# Mutations at a nanobody interface on a Fur family regulator

The surface that the binder covers on its target is a mixed one, built from helices, strands and the loops between them. Small nonpolar patches of alanine, valine and cysteine lie close to acidic and basic side chains, so both shape and charge matter. The target is a ferric uptake regulator of the Fur family, from Lewinellaceae; proteins of this family typically control bacterial genes in response to iron. The binder is a nanobody, a single antibody domain that makes contact mainly through three loops, CDR1, CDR2 and CDR3. Nothing here was measured: the structures and the binding outcomes are all computed predictions.

Target sequence: MARRKTKSQTAILDLLQKEPNALSHDGITAKLEEGMDRVTIYRILNRFVEDGLAHRIVADDGRQYFASCKADCSHDHTAHGHLHFRCVVCDQVECVPGEVDYRLPDGYRVDNSNIILSGSCKTCSEA

Starting binder sequence: QVQLVESGGGLVQAGGSLRLSCAASGYTDAISGMGWFRQAPGKEREGVAAMYLRSGHTLYADSVKGRFTISRDKGKNTVYLQMDSLKPEDTATYYCAAADGRFEPEHIFQWGQGTQVTVSS

Co-folded model of the target and the binder:
């Protein structure tokens, strides 16, 4: 049974779905016009992750980034996960096409995978 | 939200210098880069110079390299554009901008009000 969304929830989901890049909590706060308080934004984002409407990416800078599952660039929506790239020059976190093969010891079960790489993005590497 | 407070600008003879400043306040952790675009009458707004605040990396348009220098106050969200050896073609409205990501128009989430720089021959 689908949950009814508030005006604030709709605004945040619309922002995530239109944004091609993953956004930090601060980035979401800065882009919202309604002046929504930070605690409310955090609570809504956590709910979206619980509900499968968004996924959370923890980058090597220690920050959390959020992306809509609908805006995800991955073709495979199974347990293989999402590949993201943080540029250490410009801080952009983008979804990149690609696959990562990994091998785990016996006895581990992967339920979810969110993989992030860091380095210089294509634009910053050419500069 | 983020606010950008600009200062500097004005009228100067060719070969002269000006210094622009831009101070950011509010949710400044959202800012990846700060810098300037400029727009002359009848032309499109173009990037001039930028600094990515966490990496310290700087960008310059080819037309200003060697003449303009972007810098910042240590530990603060104020950037400065030192403009030396000014030419009449540098005449434009200069807009401070804050980006979330690459310093390109589609990633600018806040613009300053703009300040006029006029370089007379």

Numbering is sequential along each chain, not an antibody scheme. In the starting model, binder CDR1 lies over target residues D26, T29 and R38, with the S32 side chain hydrogen bonding to the backbone of C90. In CDR2, Y52, S55 and H57 gather around V89, while R54 forms salt bridges with D61 and D91. In CDR3, R102 reaches C90, Q92, T123 and E94, H107 hydrogen bonds to Q92, and F109 rests against A30. Each step below mutates the best design so far, called the parent.

## 1. D100T

With D100T, binding is predicted to improve. Position 100 is in binder CDR3, where the parent's aspartate lies against target K31. Threonine keeps that contact but gives up the negative charge. Losing an acid beside a lysine would not usually be expected to help, and the contacts do not explain the gain. D100T is carried forward into the new parent.

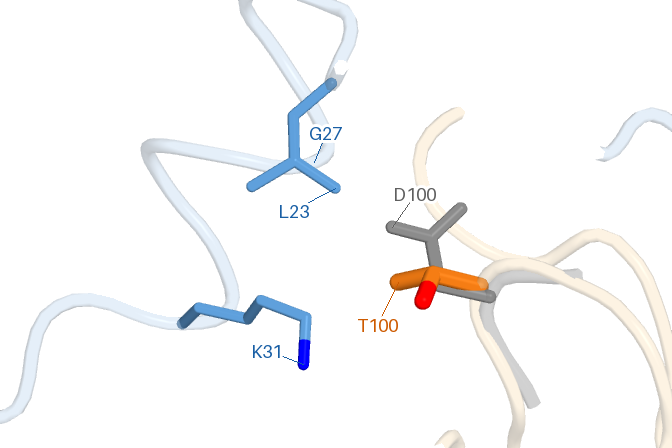
D100T in binder CDR3, shown with target residues L23, G27 and K31 (old side chain gray, new one orange, target residues blue). Here and below, any dashes link polar atoms that lie close in one sampled model; only those that persist from model to model count as bonds in the text.

## 2. Y52F

Against the parent, the Y52F variant is predicted to lose on affinity. Y52, in binder CDR2, lies against target V89 and C90. Phenylalanine preserves both contacts and the aromatic ring, but lacks the hydroxyl. Elsewhere, binder R102 loses its contact with C90. The likely reason is that the ring alone is not enough and the polar hydroxyl contributes something here. The parent is unchanged.

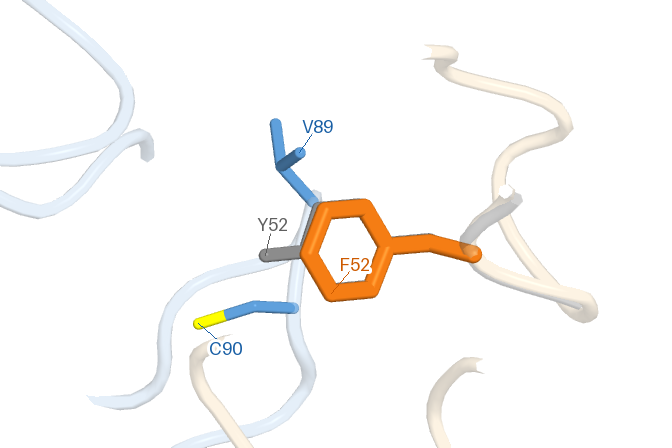
Y52F in binder CDR2, shown with target residues V89 and C90.

## 3. Y27Q

With Y27Q, the binder is expected to bind about as tightly as the parent. Y27, in binder CDR1, covers target T29 and R38; glutamine leaves only a slight touch on T29. Since so much contact disappears at no clear cost, the aromatic ring probably contributes little at this position. A tie does not displace the parent, which keeps Y27.

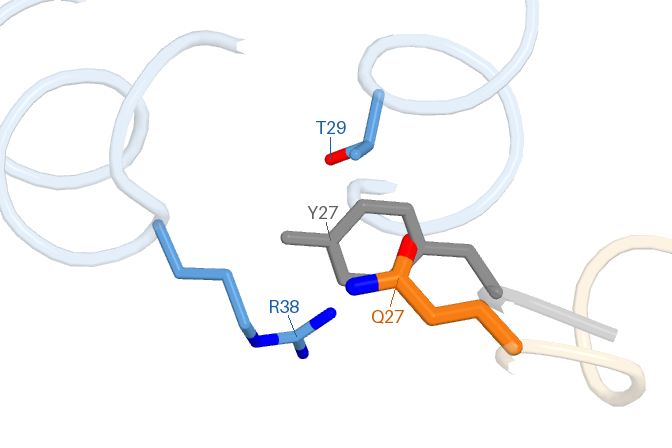
Y27Q in binder CDR1, shown with target residues T29 and R38.

## 4. R102N

Upon R102N, the complex with the target is predicted to form less readily. In the parent, R102 of binder CDR3 lies against target C90, Q92 and T123, and its backbone hydrogen bonds to Q92. Asparagine keeps the backbone bond and the C90 contact, and its side chain adds a hydrogen bond to Q92, but the contact with T123 is gone. The shorter, neutral side chain probably cannot replace what the long, charged one provides. R102 stays in the parent.

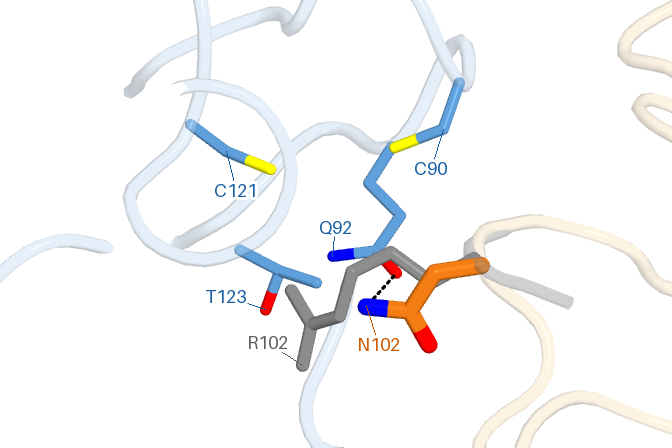
R102N in binder CDR3, shown with target residues C90, Q92, C121 and T123.

## 5. D29M/A30V

With D29M/A30V, the binder appears, by prediction, to bind the target far less tightly. Both positions are in binder CDR1 and rest on target D26. D29 sits near that residue despite their matching negative charges, and its backbone hydrogen bonds to target R63. With methionine and valine in place, neither residue can be placed reliably, so no replacement contacts can be read. Larger hydrophobic side chains may suit this charged spot poorly, but the two mutations came together and their shares cannot be separated. The parent stands.

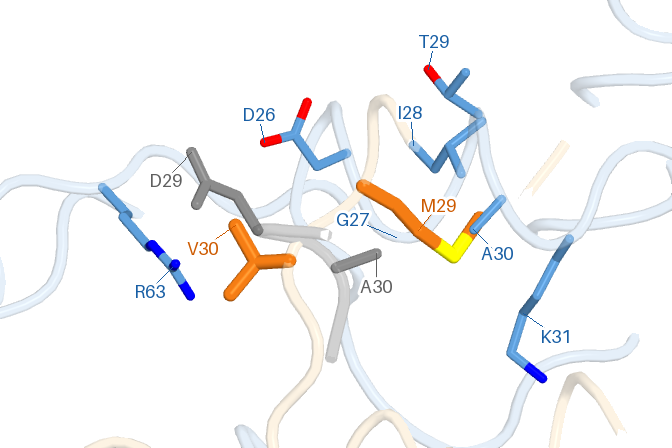
D29M/A30V in binder CDR1, with the variant laid onto the earlier design's pose, shown with target residues D26, G27, I28, T29, A30, K31 and R63.

## 6. S32N/H107T

With S32N/H107T, binding is predicted to improve. In the parent, the S32 side chain (CDR1) hydrogen bonds to the backbone of target C90, while H107 (CDR3) hydrogen bonds to Q92 and lies against it. N32 hydrogen bonds to the backbone of both C90 and D91 and also rests on D91. T107 keeps only a slight touch on N21 and Q92. Binder R54 additionally gains contact with target R63. The longer amide side chain of asparagine may account for the gain, though the pair was not split. Both mutations are carried forward.

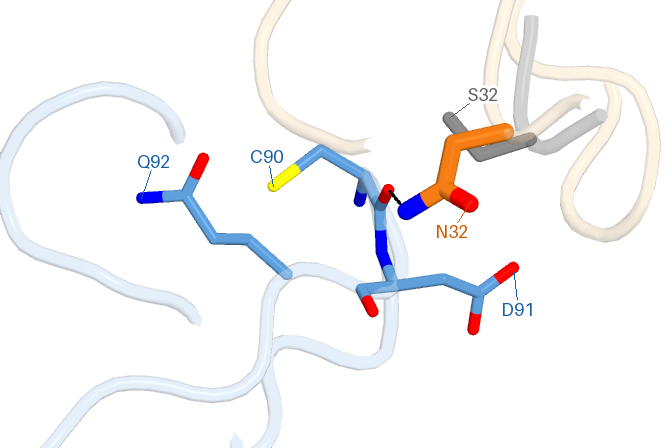
S32N in binder CDR1, shown with target residues C90, D91 and Q92.

## 7. Y27N

Against the parent, the Y27N variant is predicted to win on affinity. The tyrosine's contacts with target T29 and R38 disappear, and the asparagine side chain instead hydrogen bonds to the backbone of D26. That polar bond is a plausible source of the gain. It also fits the earlier result with glutamine, which lost the ring's contacts without forming such a bond and came out level, although against an older parent. Y27N is carried forward.

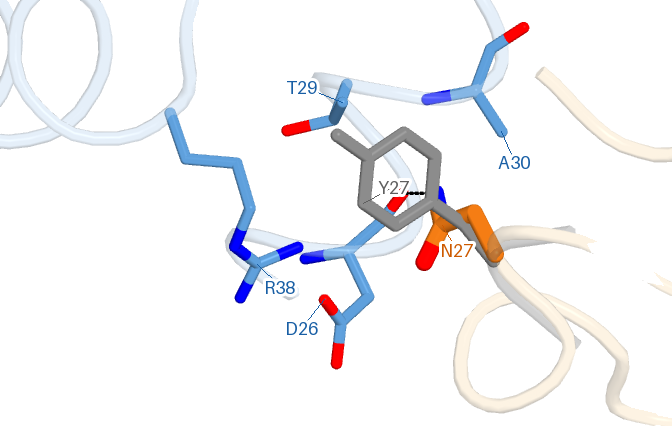
Y27N in binder CDR1, shown with target residues D26, T29, A30 and R38.

## 8. Y52R

With Y52R, the binder is expected to bind far less tightly. The parent's tyrosine lies against target V89 and C90; the arginine has no reliably predicted position, so its contacts cannot be described. A flexible, positively charged side chain is probably a poor substitute for an aromatic one beside valine and cysteine. Y52 stays in the parent.

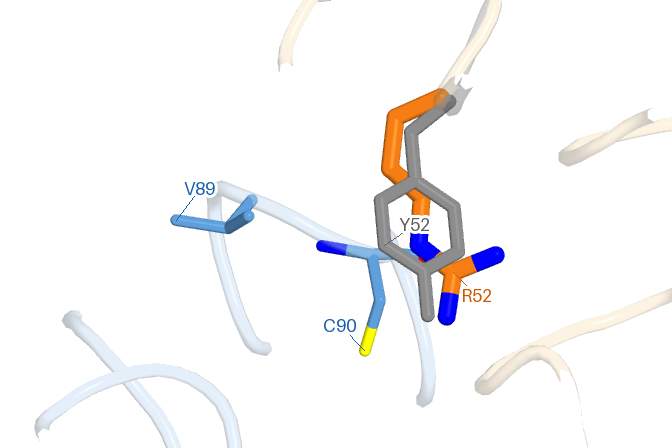
Y52R in binder CDR2, with the variant laid onto the earlier design's pose, shown with target residues V89 and C90.

## 9. N32G/Y52W

Upon N32G/Y52W, the complex with the target is predicted to form far less readily. Glycine has no side chain to hydrogen bond to the backbone of target C90 and D91, and no lasting contact remains at position 32. W52 still lies against C90 but no longer against V89. A new hydrogen bond from the backbone of binder D29 to target R63 does not make up the difference. The loss of the asparagine's bonds is a likely factor, but the step cannot divide the blame between the two mutations. The parent is unchanged.

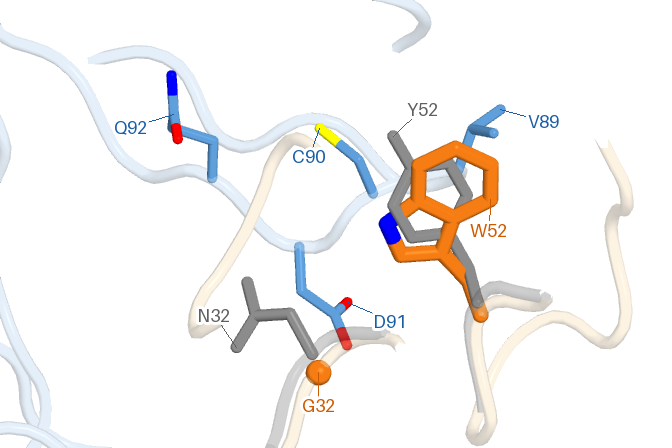
N32G/Y52W in binder CDR1 and CDR2, shown with target residues V89, C90, D91 and Q92.

## 10. G101R

With G101R, the binder appears, by prediction, to bind the target far less tightly. G101, in binder CDR3, only grazes target C90 and Q92 in the parent. The arginine cannot be placed with confidence. The probable problem is size: a long side chain is introduced where the parent has none, close to the target. G101 remains.

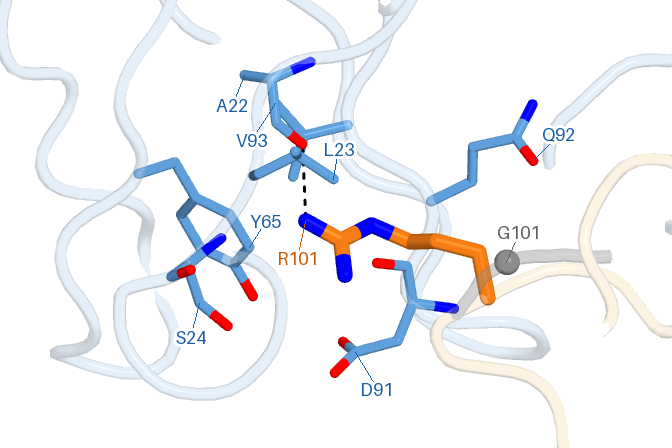
G101R in binder CDR3, shown with target residues A22, L23, S24, Y65, D91, Q92 and V93.

## 11. R102P

With R102P, binding is predicted to weaken greatly. In the current parent, R102 touches target C90, Q92, C121 and T123, forms a salt bridge with E94, and hydrogen bonds to Q92 through its backbone. No reliable position is predicted for the proline. It is uncharged, so it cannot form the salt bridge, and its short, rigid ring cannot match the arginine's reach. The parent keeps R102.

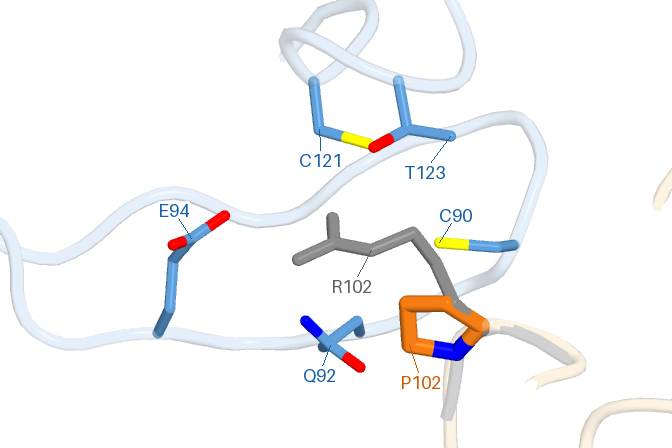
R102P in binder CDR3, with the variant laid onto the earlier design's pose, shown with target residues C90, Q92, E94, C121 and T123.

## 12. R54E/S55T

Against the parent, the R54E/S55T variant is predicted to lose heavily on affinity. Both positions are in binder CDR2. R54 forms salt bridges with target D61 and D91, although it also sits near the like-charged R63 and R86. The S55 side chain hydrogen bonds to the backbone of V89. Neither replacement is placed confidently. Glutamate probably meets repulsion from the two aspartates, but S55T may also contribute, and nothing here separates them. The parent stands.

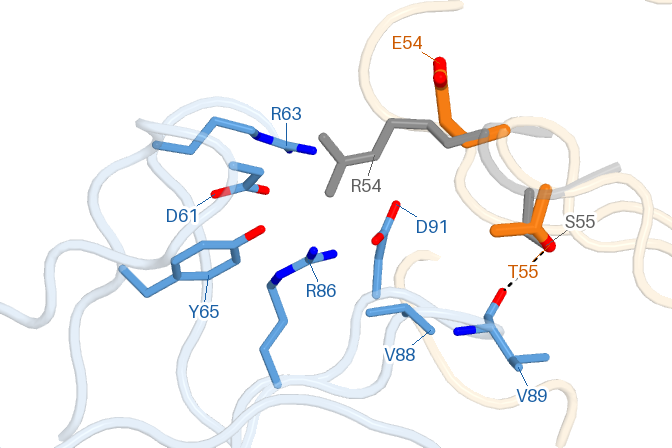
R54E/S55T in binder CDR2, shown with target residues D61, R63, Y65, R86, V88, V89 and D91.

## 13. R102N

With R102N, now made in the newer parent, the binder is expected to bind less tightly. Asparagine keeps the contact with target C90 and the backbone hydrogen bond to Q92. It loses the salt bridge with E94 and the contacts with C121 and T123. Binder E106 gains a backbone hydrogen bond to K31, evidently without full compensation. As before, a short neutral side chain seems a poor stand-in for arginine. R102 stays.

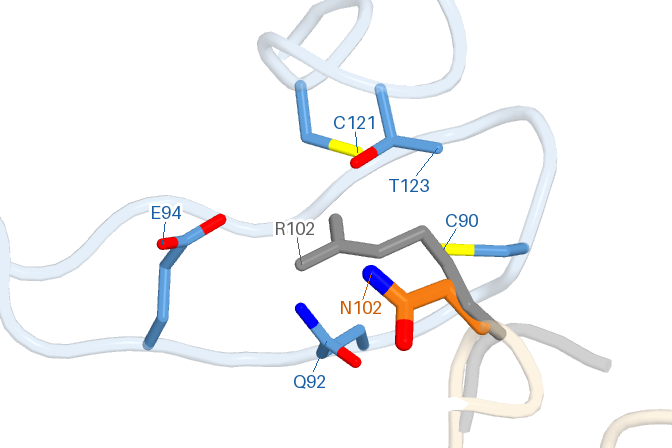
R102N in the newer parent, shown with target residues C90, Q92, E94, C121 and T123.

## 14. F109M

Upon F109M, the complex with the target is predicted to form less readily. F109, in binder CDR3, rests against target A30, and methionine only just reaches that residue. The flat aromatic ring probably covers the small alanine better than a flexible chain does. F109 is retained.

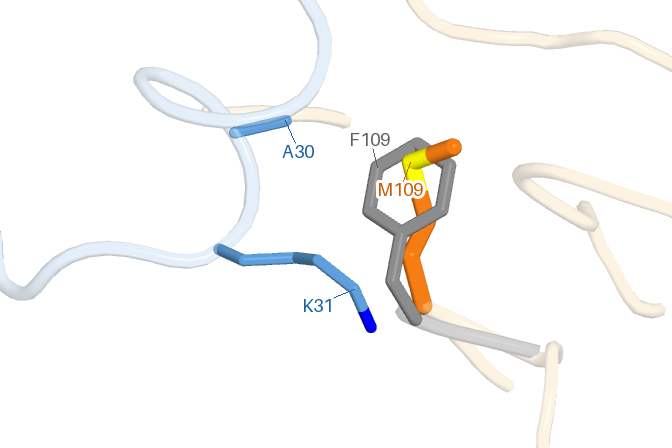
F109M in binder CDR3, shown with target residues A30 and K31.

## 15. R54G

With R54G, the binder appears, by prediction, to bind the target less tightly. Glycine removes the salt bridges with target D61 and D91, leaving a faint touch on D91. Binder D29 gains a backbone hydrogen bond to R63. The lost charge pairing is the likely cause, and here R54 is mutated alone. The parent keeps its arginine.

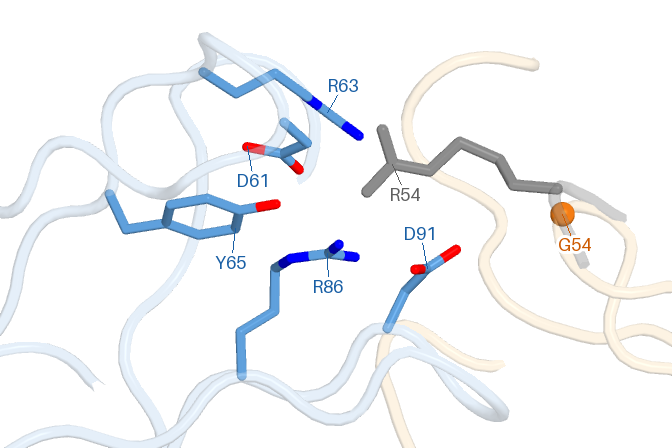
R54G in binder CDR2, shown with target residues D61, R63, Y65, R86 and D91.

## The best design

The best design carries Y27N, S32N, D100T and H107T, and is predicted to bind far better than the starting binder. Its modelled interface is only moderately confident.

Final binder sequence: QVQLVESGGGLVQAGGSLRLSCAASGNTDAINGMGWFRQAPGKEREGVAAMYLRSGHTLYADSVKGRFTISRDKGKNTVYLQMDSLKPEDTATYYCAAATGRFEPETIFQWGQGTQVTVSS

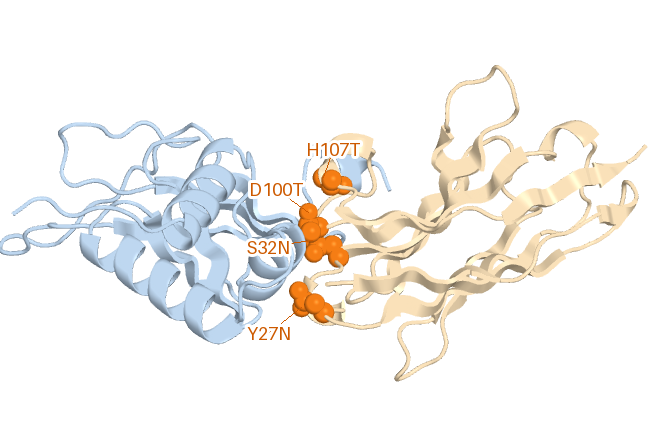
The whole final complex, with the target in pale blue, the binder in pale orange, and the side chains that differ from the start as orange spheres.

## What this target wants from a binder

The predictions favor a binder that matches charge at the edges and keeps an aromatic, partly polar center. At position 102, they favor arginine, which can pair with target E94 and reach C121 and T123; asparagine falls short twice and proline fares much worse. At position 54, a positive charge suits D61 and D91. Removing it costs predicted affinity, and reversing it alongside S55T costs far more.

At position 52, tyrosine is favored against V89 and C90. Phenylalanine is weaker and arginine much weaker, while tryptophan was tried only together with N32G. Position 109 favors an aromatic ring over A30.

In CDR1, small polar side chains that hydrogen bond to the target's backbone look useful. Asparagine at 27 does this at D26 and is supported on its own. Asparagine at 32 does it at C90 and D91, but its benefit was seen only with H107T. Threonine at 100 is favored over aspartate, for reasons the contacts leave open.

The predictions advise against a bulky side chain at G101, and against replacing D29 and A30 together with larger hydrophobic residues. They also warn against judging a mutation by contact alone: Y27 gave up its contacts at no clear cost, while Y52F kept its own and still lost ground.